Student: The target is a CsoR family transcriptional regulator from Pseudidiomarina.

Target sequence: MLMVSLPLELNMKHTVTPHSDILKTNLKQRLARIEGQVRGLQRLIENDTYCDDVLTQIASVQSALNGVAKKLLSQHMQTCVKQRLLAGDDAVLTELDTTIERLLKR

Starting minibinder sequence: VVDSSSSSSSSRLERRLRRAEREMRRAERRNPDGGPVRKYFRILRKLYELFTEDGDDDPEEAASTVADFMQLVLERMRRRASSR

All structures and outcomes here are computed by a model rather than measured.

What happens when the binder's second helix has leucine 50 changed to phenylalanine?

Tutor: It comes out ahead in the prediction and becomes the best design so far. Leucine rests against the target's Leu103 and Leu104, with a backbone hydrogen bond to Lys70. Phenylalanine keeps both leucines and also lies against Ala69, Lys70 and Leu73, so the larger ring probably fills a mostly hydrophobic surface better.

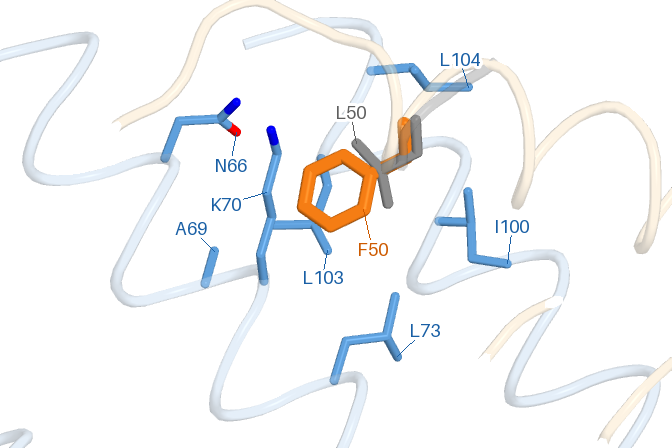
Leucine 50 to phenylalanine near Lys70, Leu73, Leu103 and Leu104, with the old side chain gray, the new orange and target residues blue. Throughout, dashed lines are the polar contacts of just the one model drawn; the description keeps to bonds found in a majority of the models.

Student: What about phenylalanine 51 to alanine next door, with glutamate 61 to serine in the third helix?

Tutor: The pair comes out behind. Phe51 covers the target's Lys70, Leu73 and Ser74, whereas alanine only grazes Lys70. Serine gives up Glu61's salt bridge to the target's Lys71. Either loss could matter.

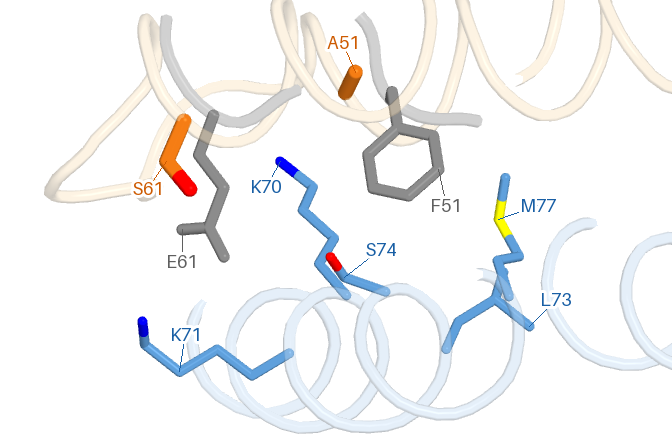
Phenylalanine 51 to alanine and glutamate 61 to serine, with the target's Lys70, Lys71 and Leu73.

Student: And lysine 46 to tyrosine, in the second helix?

Tutor: That falls behind in the prediction. Lysine lays its carbon chain along the target's Ile100 and Leu104 while its charged tip pairs with Asp97 and Glu101. Tyrosine keeps the nonpolar contacts but cannot form salt bridges, a likely cost beside these acidic residues.

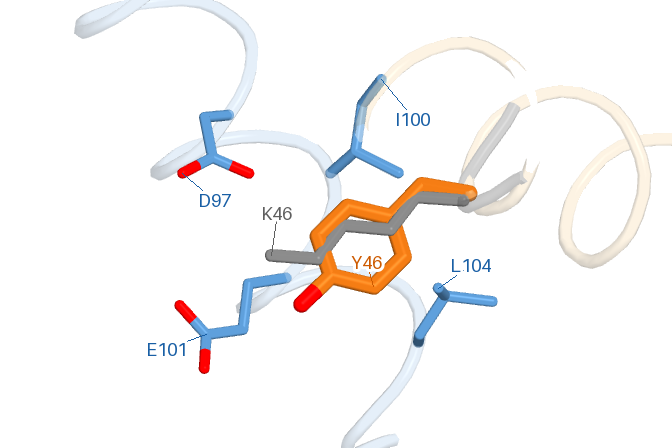
Lysine 46 to tyrosine, with the target's Asp97, Ile100, Glu101 and Leu104.

Student: Suppose the second helix takes lysine 39 to arginine, and the third takes threonine 65 to lysine?

Tutor: The design comes out behind. Arginine keeps a hydrogen bond to the target's Thr94 but leaves Leu93. Lys65 still touches the target's Ser74, without threonine's hydrogen bond to it or contact with Met77. Both longer side chains seem to fit less closely.

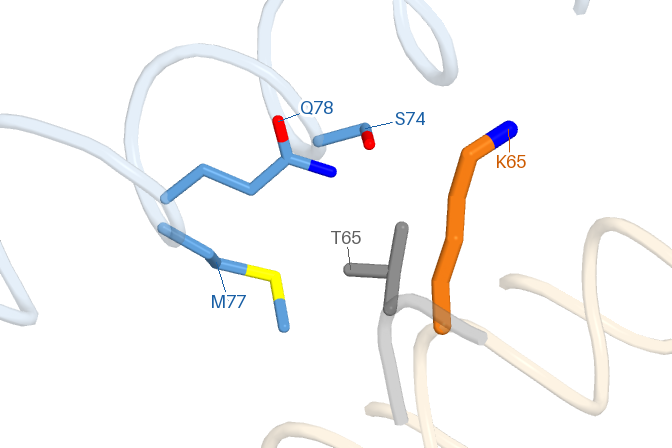
Threonine 65 to lysine, with the target's Ser74, Met77 and Gln78.

Student: How does glutamate 49 to histidine in the second helix fare, with leucine 72 to arginine in the third?

Tutor: It lands behind the best design so far. Either residue at 49 touches the target's Leu104. Arg72, however, abandons the target's Leu85 and Leu86 and brings a positive charge near Lys82. Repulsion and lost hydrophobic contact are plausible causes, though this step doesn't isolate them.

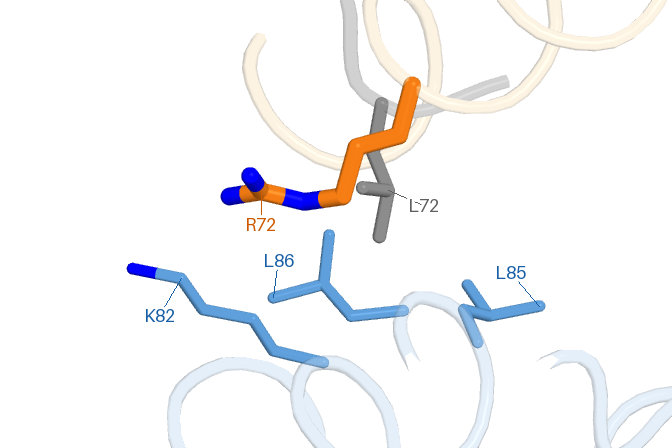
Leucine 72 to arginine, with the target's Lys82, Leu85 and Leu86.

Student: Take aspartate 54 to asparagine, in the loop between those helices, and phenylalanine 69 to tryptophan, in the third.

Tutor: The prediction puts them behind. Asn54 loses a backbone hydrogen bond to the target's Asn66. Tryptophan meets the same target residues as phenylalanine, namely Met77, Leu85, Leu93 and Leu96, so its extra bulk finds no new partner.

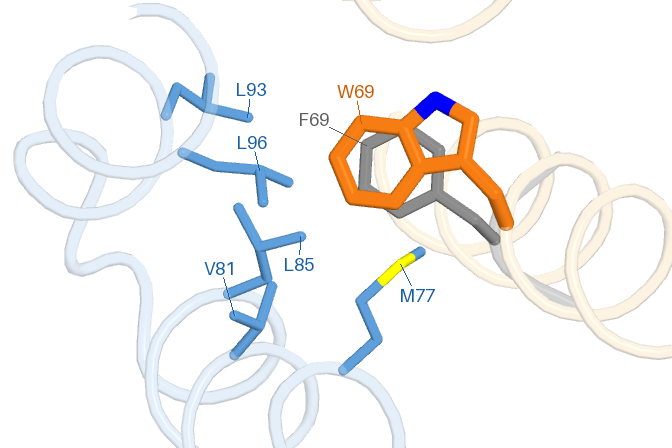
Phenylalanine 69 to tryptophan, with the target's Met77, Leu85, Leu93 and Leu96.

Student: What does glutamate 61 to leucine do alone?

Tutor: It comes out about level, and the best design so far stays unchanged. The salt bridge to the target's Lys71 gives way to contact with Lys70, Lys71 and Ser74, which may compensate. The binder's loop also loses bonds to the target's Arg30, Asn66 and Lys70, so be cautious about blaming such losses in other steps.

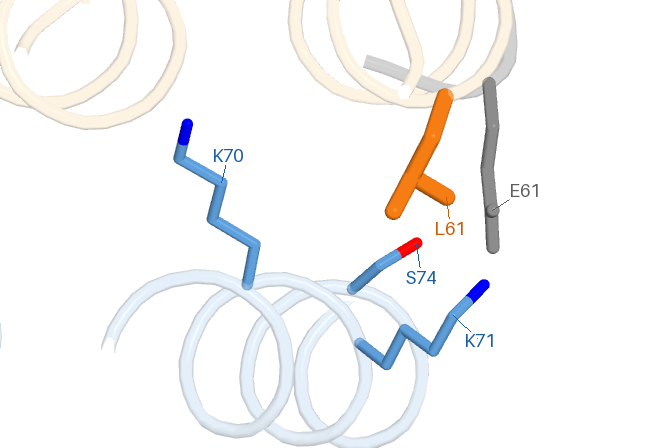
Glutamate 61 to leucine, with the target's Lys70, Lys71 and Ser74.

Student: What of alanine 62 to histidine and phenylalanine 69 to leucine, both in the third helix?

Tutor: Together they come out ahead, and both are carried forward. Alanine has no lasting contact, while histidine reaches the target's Lys70 and Lys71 and hydrogen-bonds to Ser74. Leu69 keeps the target's Met77 and trades Leu85, Leu93 and Leu96 for Val81. The gain could come from histidine's reach, leucine's fit or both.

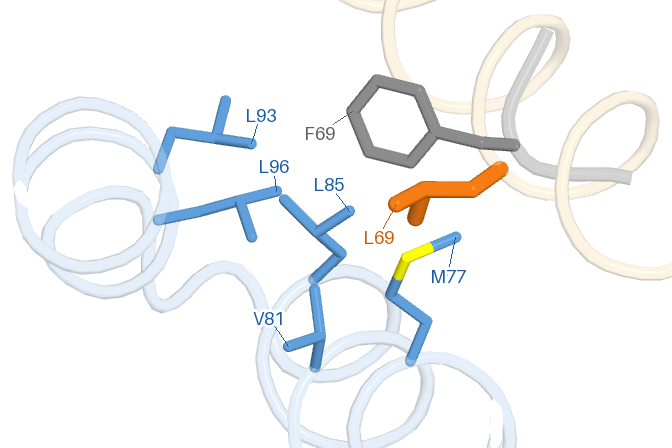
Phenylalanine 69 to leucine, with the target's Met77, Val81, Leu85, Leu93 and Leu96.

Student: From there, how about leucine 17 to methionine in the first helix, with leucine 72 to isoleucine?

Tutor: This version comes out behind. Position 17 stays off the target either way. Leu72 now touches only the target's Leu85, and isoleucine adds Lys82 and Leu86, although the binder's Lys46 and Phe50 lose some contact. The contacts give no clear explanation.

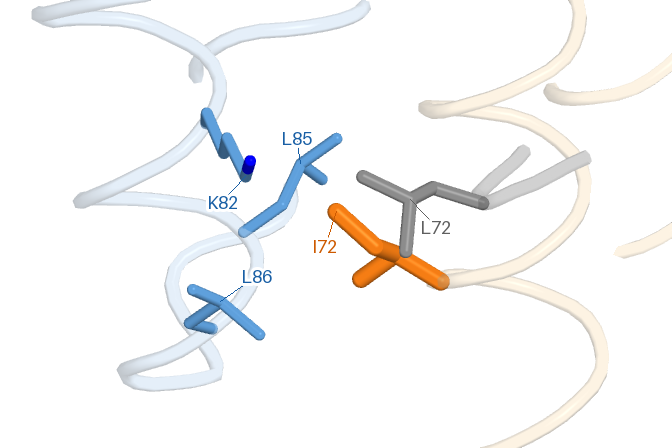
Leucine 72 to isoleucine, with the target's Lys82, Leu85 and Leu86.

Student: And leucine 47 to methionine in the second helix, alongside leucine 69 to glutamine?

Tutor: Those come out far behind. Methionine adds the target's Leu73 and Leu96 to leucine's partners, Met77 and Ile100. Gln69 hydrogen-bonds to the backbone of the target's Met77 but loses Val81. A polar amide in such oily surroundings may be costly, though methionine could share the blame.

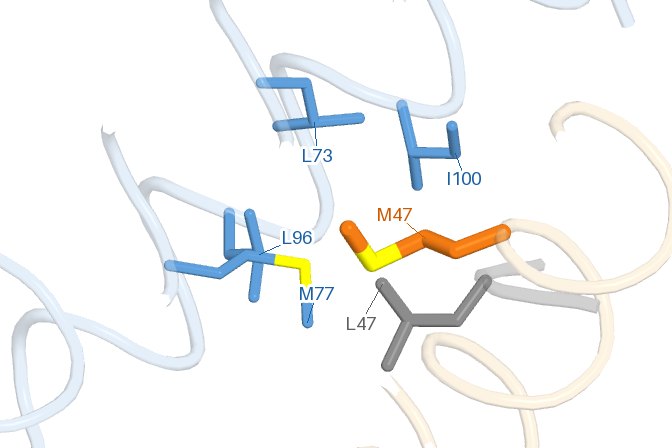
Leucine 47 to methionine, with the target's Leu73, Met77, Leu96 and Ile100.

Student: What follows from phenylalanine 51 to tyrosine, plus aspartate 56 to glutamate in the loop?

Tutor: The design slips behind in the prediction. Tyrosine keeps most of the ring's contacts and adds hydrogen bonds to the target's Lys70 and Ser74. Glu56 stays against the target's Ala64 but loses backbone bonding with Ser63. New hydrogen bonds need not pay off, since polar groups must shed water to form them.

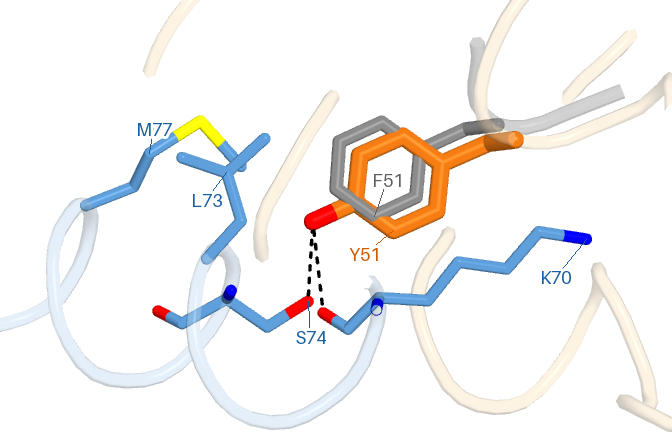
Phenylalanine 51 to tyrosine, with the target's Lys70, Leu73, Ser74 and Met77.

Student: What if the loop takes glutamate 53 to leucine and glycine 55 to leucine?

Tutor: It comes out far behind. Glu53 hydrogen-bonds to the target's Asn66 and Lys70 and forms a salt bridge with Arg106, while leucine merely brushes the first two. Leu55 loses even glycine's faint contacts. The loop probably benefits from polar partners, glycine's flexibility or both.

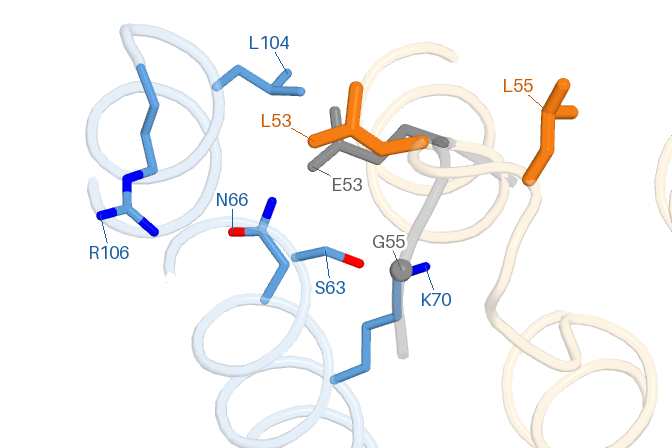
Glutamate 53 to leucine and glycine 55 to leucine, with the target's Asn66, Lys70 and Arg106.

Student: Consider aspartate 54 to glutamate, with arginine 76 to proline in the third helix.

Tutor: That combination finishes behind. Glu54 loses the backbone hydrogen bond to the target's Asn66. Proline gives up arginine's salt bridge to the target's Asp90 and its hydrogen bond to the Leu85 backbone. Proline also tends to disrupt helices.

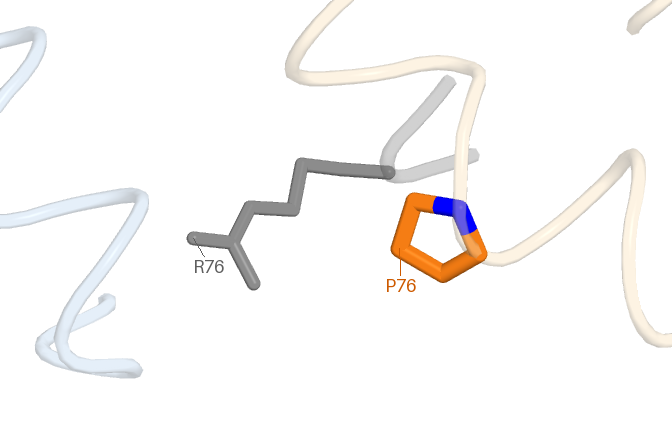
Arginine 76 to proline, with the old binder laid onto the new pose and no target residue near enough to draw.

Student: How does tyrosine 40 to asparagine go, in the second helix?

Tutor: It comes out behind. Tyrosine leans on the target's Leu93, which the smaller, polar asparagine hardly reaches. With only one edit here, lost hydrophobic cover is a reasonable inference.

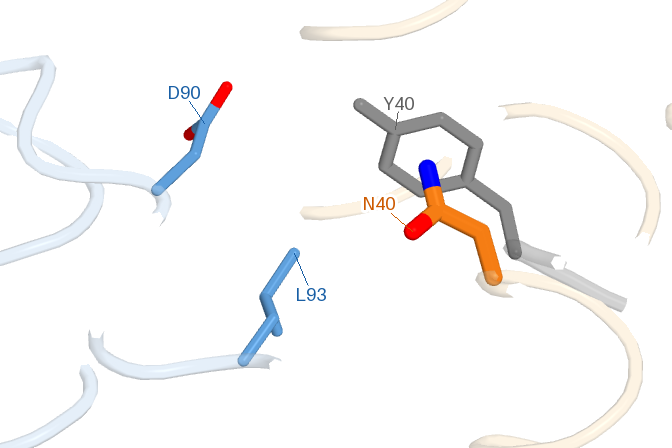
Tyrosine 40 to asparagine, with the target's Asp90 and Leu93.

Student: And proline 36 to arginine, near the start of that helix?

Tutor: The prediction places it far behind. Neither residue holds a contact with the target. The binder's Lys46 and Phe50 lose some contact and Tyr40 gains some, hinting at a shifted helix, but that hardly explains so large a drop.

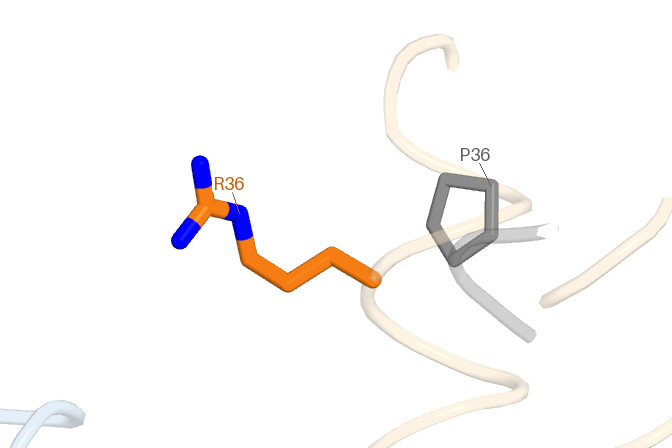
Proline 36 to arginine, with no target residue near enough to draw.

Student: In the same helix, what about glycine 34 to valine and arginine 42 to glutamine?

Tutor: They come out behind. Position 34 stays clear of the target, and glutamine loses arginine's faint contact with the target's Asp97. Weaker charge attraction or a strained backbone at 34 is possible, but the contacts settle little.

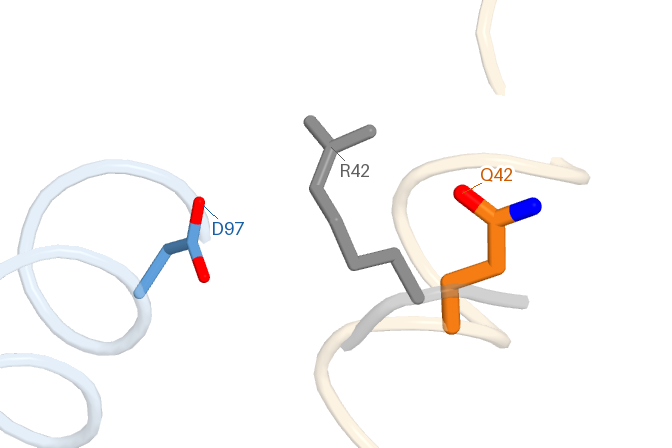
Arginine 42 to glutamine, with the target's Asp97.

Student: What comes of phenylalanine 50 to leucine, with glutamate 53 to asparagine?

Tutor: The result is behind in the prediction. Leu50 retreats to the target's Leu103 and Leu104, mirroring the first step. Asn53 is polar, but shorter and uncharged, and loses glutamate's bonds to the target's Asn66, Lys70 and Arg106. Both may contribute.

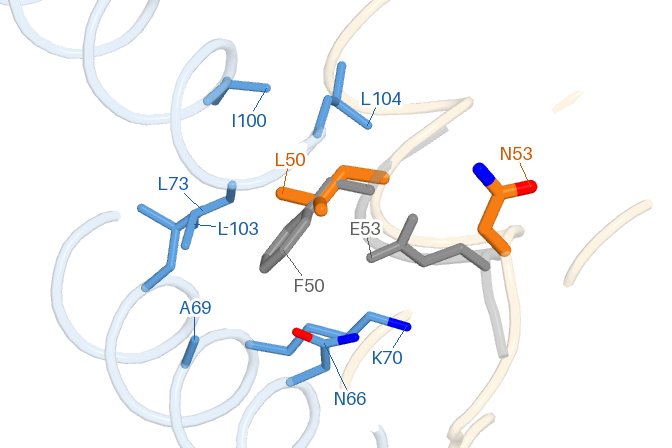
Phenylalanine 50 to leucine and glutamate 53 to asparagine, with the target's Asn66, Lys70, Leu73 and Arg106.

Student: And lysine 46 to arginine together with glutamate 49 to leucine?

Tutor: This pair comes out far behind. Arginine preserves the salt bridges to the target's Asp97 and Glu101, but both positions lose touch with Leu104, and several loop hydrogen bonds disappear. Keeping the charge at 46 is not enough here, though either edit could be responsible.

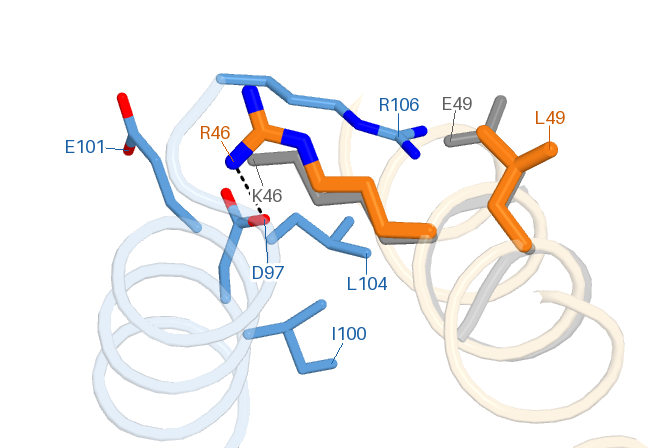
Lysine 46 to arginine and glutamate 49 to leucine, with the target's Asp97, Glu101 and Leu104.

Student: What about proline 36 to arginine again, now with leucine 47 to valine?

Tutor: It comes out ahead, and both edits are kept. Arg36 only skims the target's Asp90. Valine retains the target's Met77 and Ile100 and adds Leu73 and Leu96, while the binder's Ile43 gains Leu96 and Phe50 gains Ile100. Since Arg36 alone falls far behind, valine appears to make the difference, at least in this pairing. Methionine reaches the same residues in a step that falls far behind, so compactness may be what counts, letting the helix settle closer.

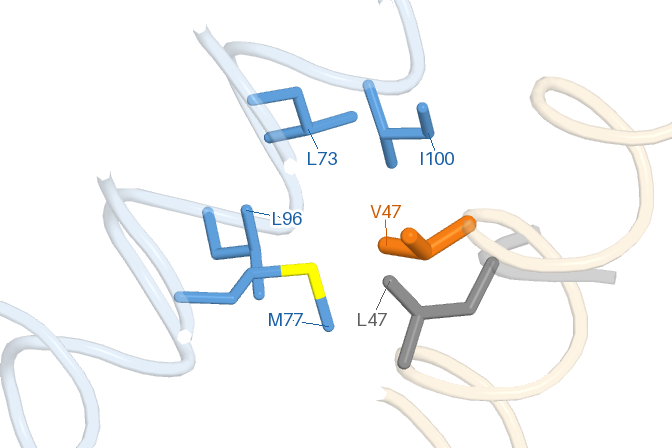
Leucine 47 to valine, with the target's Leu73, Met77, Leu96 and Ile100.

Student: Which design is best overall?

Tutor: That one. It carries Arg36, Val47, Phe50, His62 and Leu69, and comes out far ahead of the start, with a confidently predicted interface.

Final sequence: VVDSSSSSSSSRLERRLRRAEREMRRAERRNPDGGRVRKYFRILRKVYEFFTEDGDDDPEEHASTVADLMQLVLERMRRRASSR

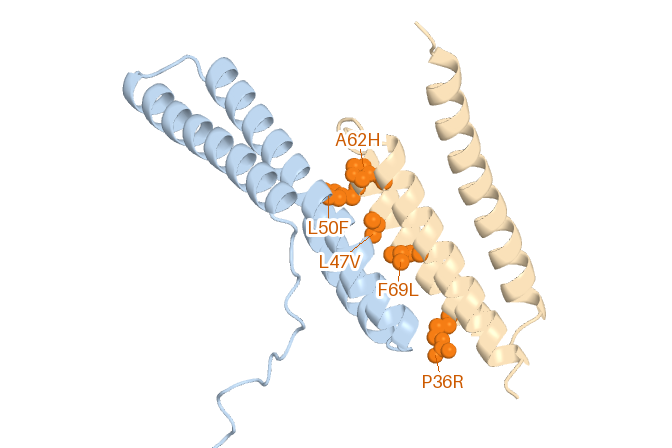
The final complex, with the target pale blue, the binder pale orange and side chains that differ from the start as orange spheres.

Student: So what does this target want from a binder?

Tutor: The predictions favor a well-fitted hydrophobic center against the target's Leu73, Met77, Leu93, Leu96, Ile100, Leu103 and Leu104. The binder supplies aromatic rings at 40, 50 and 51, isoleucine at 43 and compact valine at 47. Its Leu69 and Leu72 extend that surface toward the target's Val81, Leu85 and Leu86.

Around the edge, they favor matching polar groups: the binder's Lys46 for the target's Asp97 and Glu101, Arg76 and Arg80 for Asp90, Thr65 for Gln78 and His62 beside Lys70. The loop does best keeping Glu53 and Gly55, while position 61 tolerates glutamate or leucine.

They argue against shrinking the rings or putting tyrosine at 46. Less certainly, because those edits come in pairs, they disfavor polar or charged residues at 69 and 72, leucines in the loop and proline within the third helix.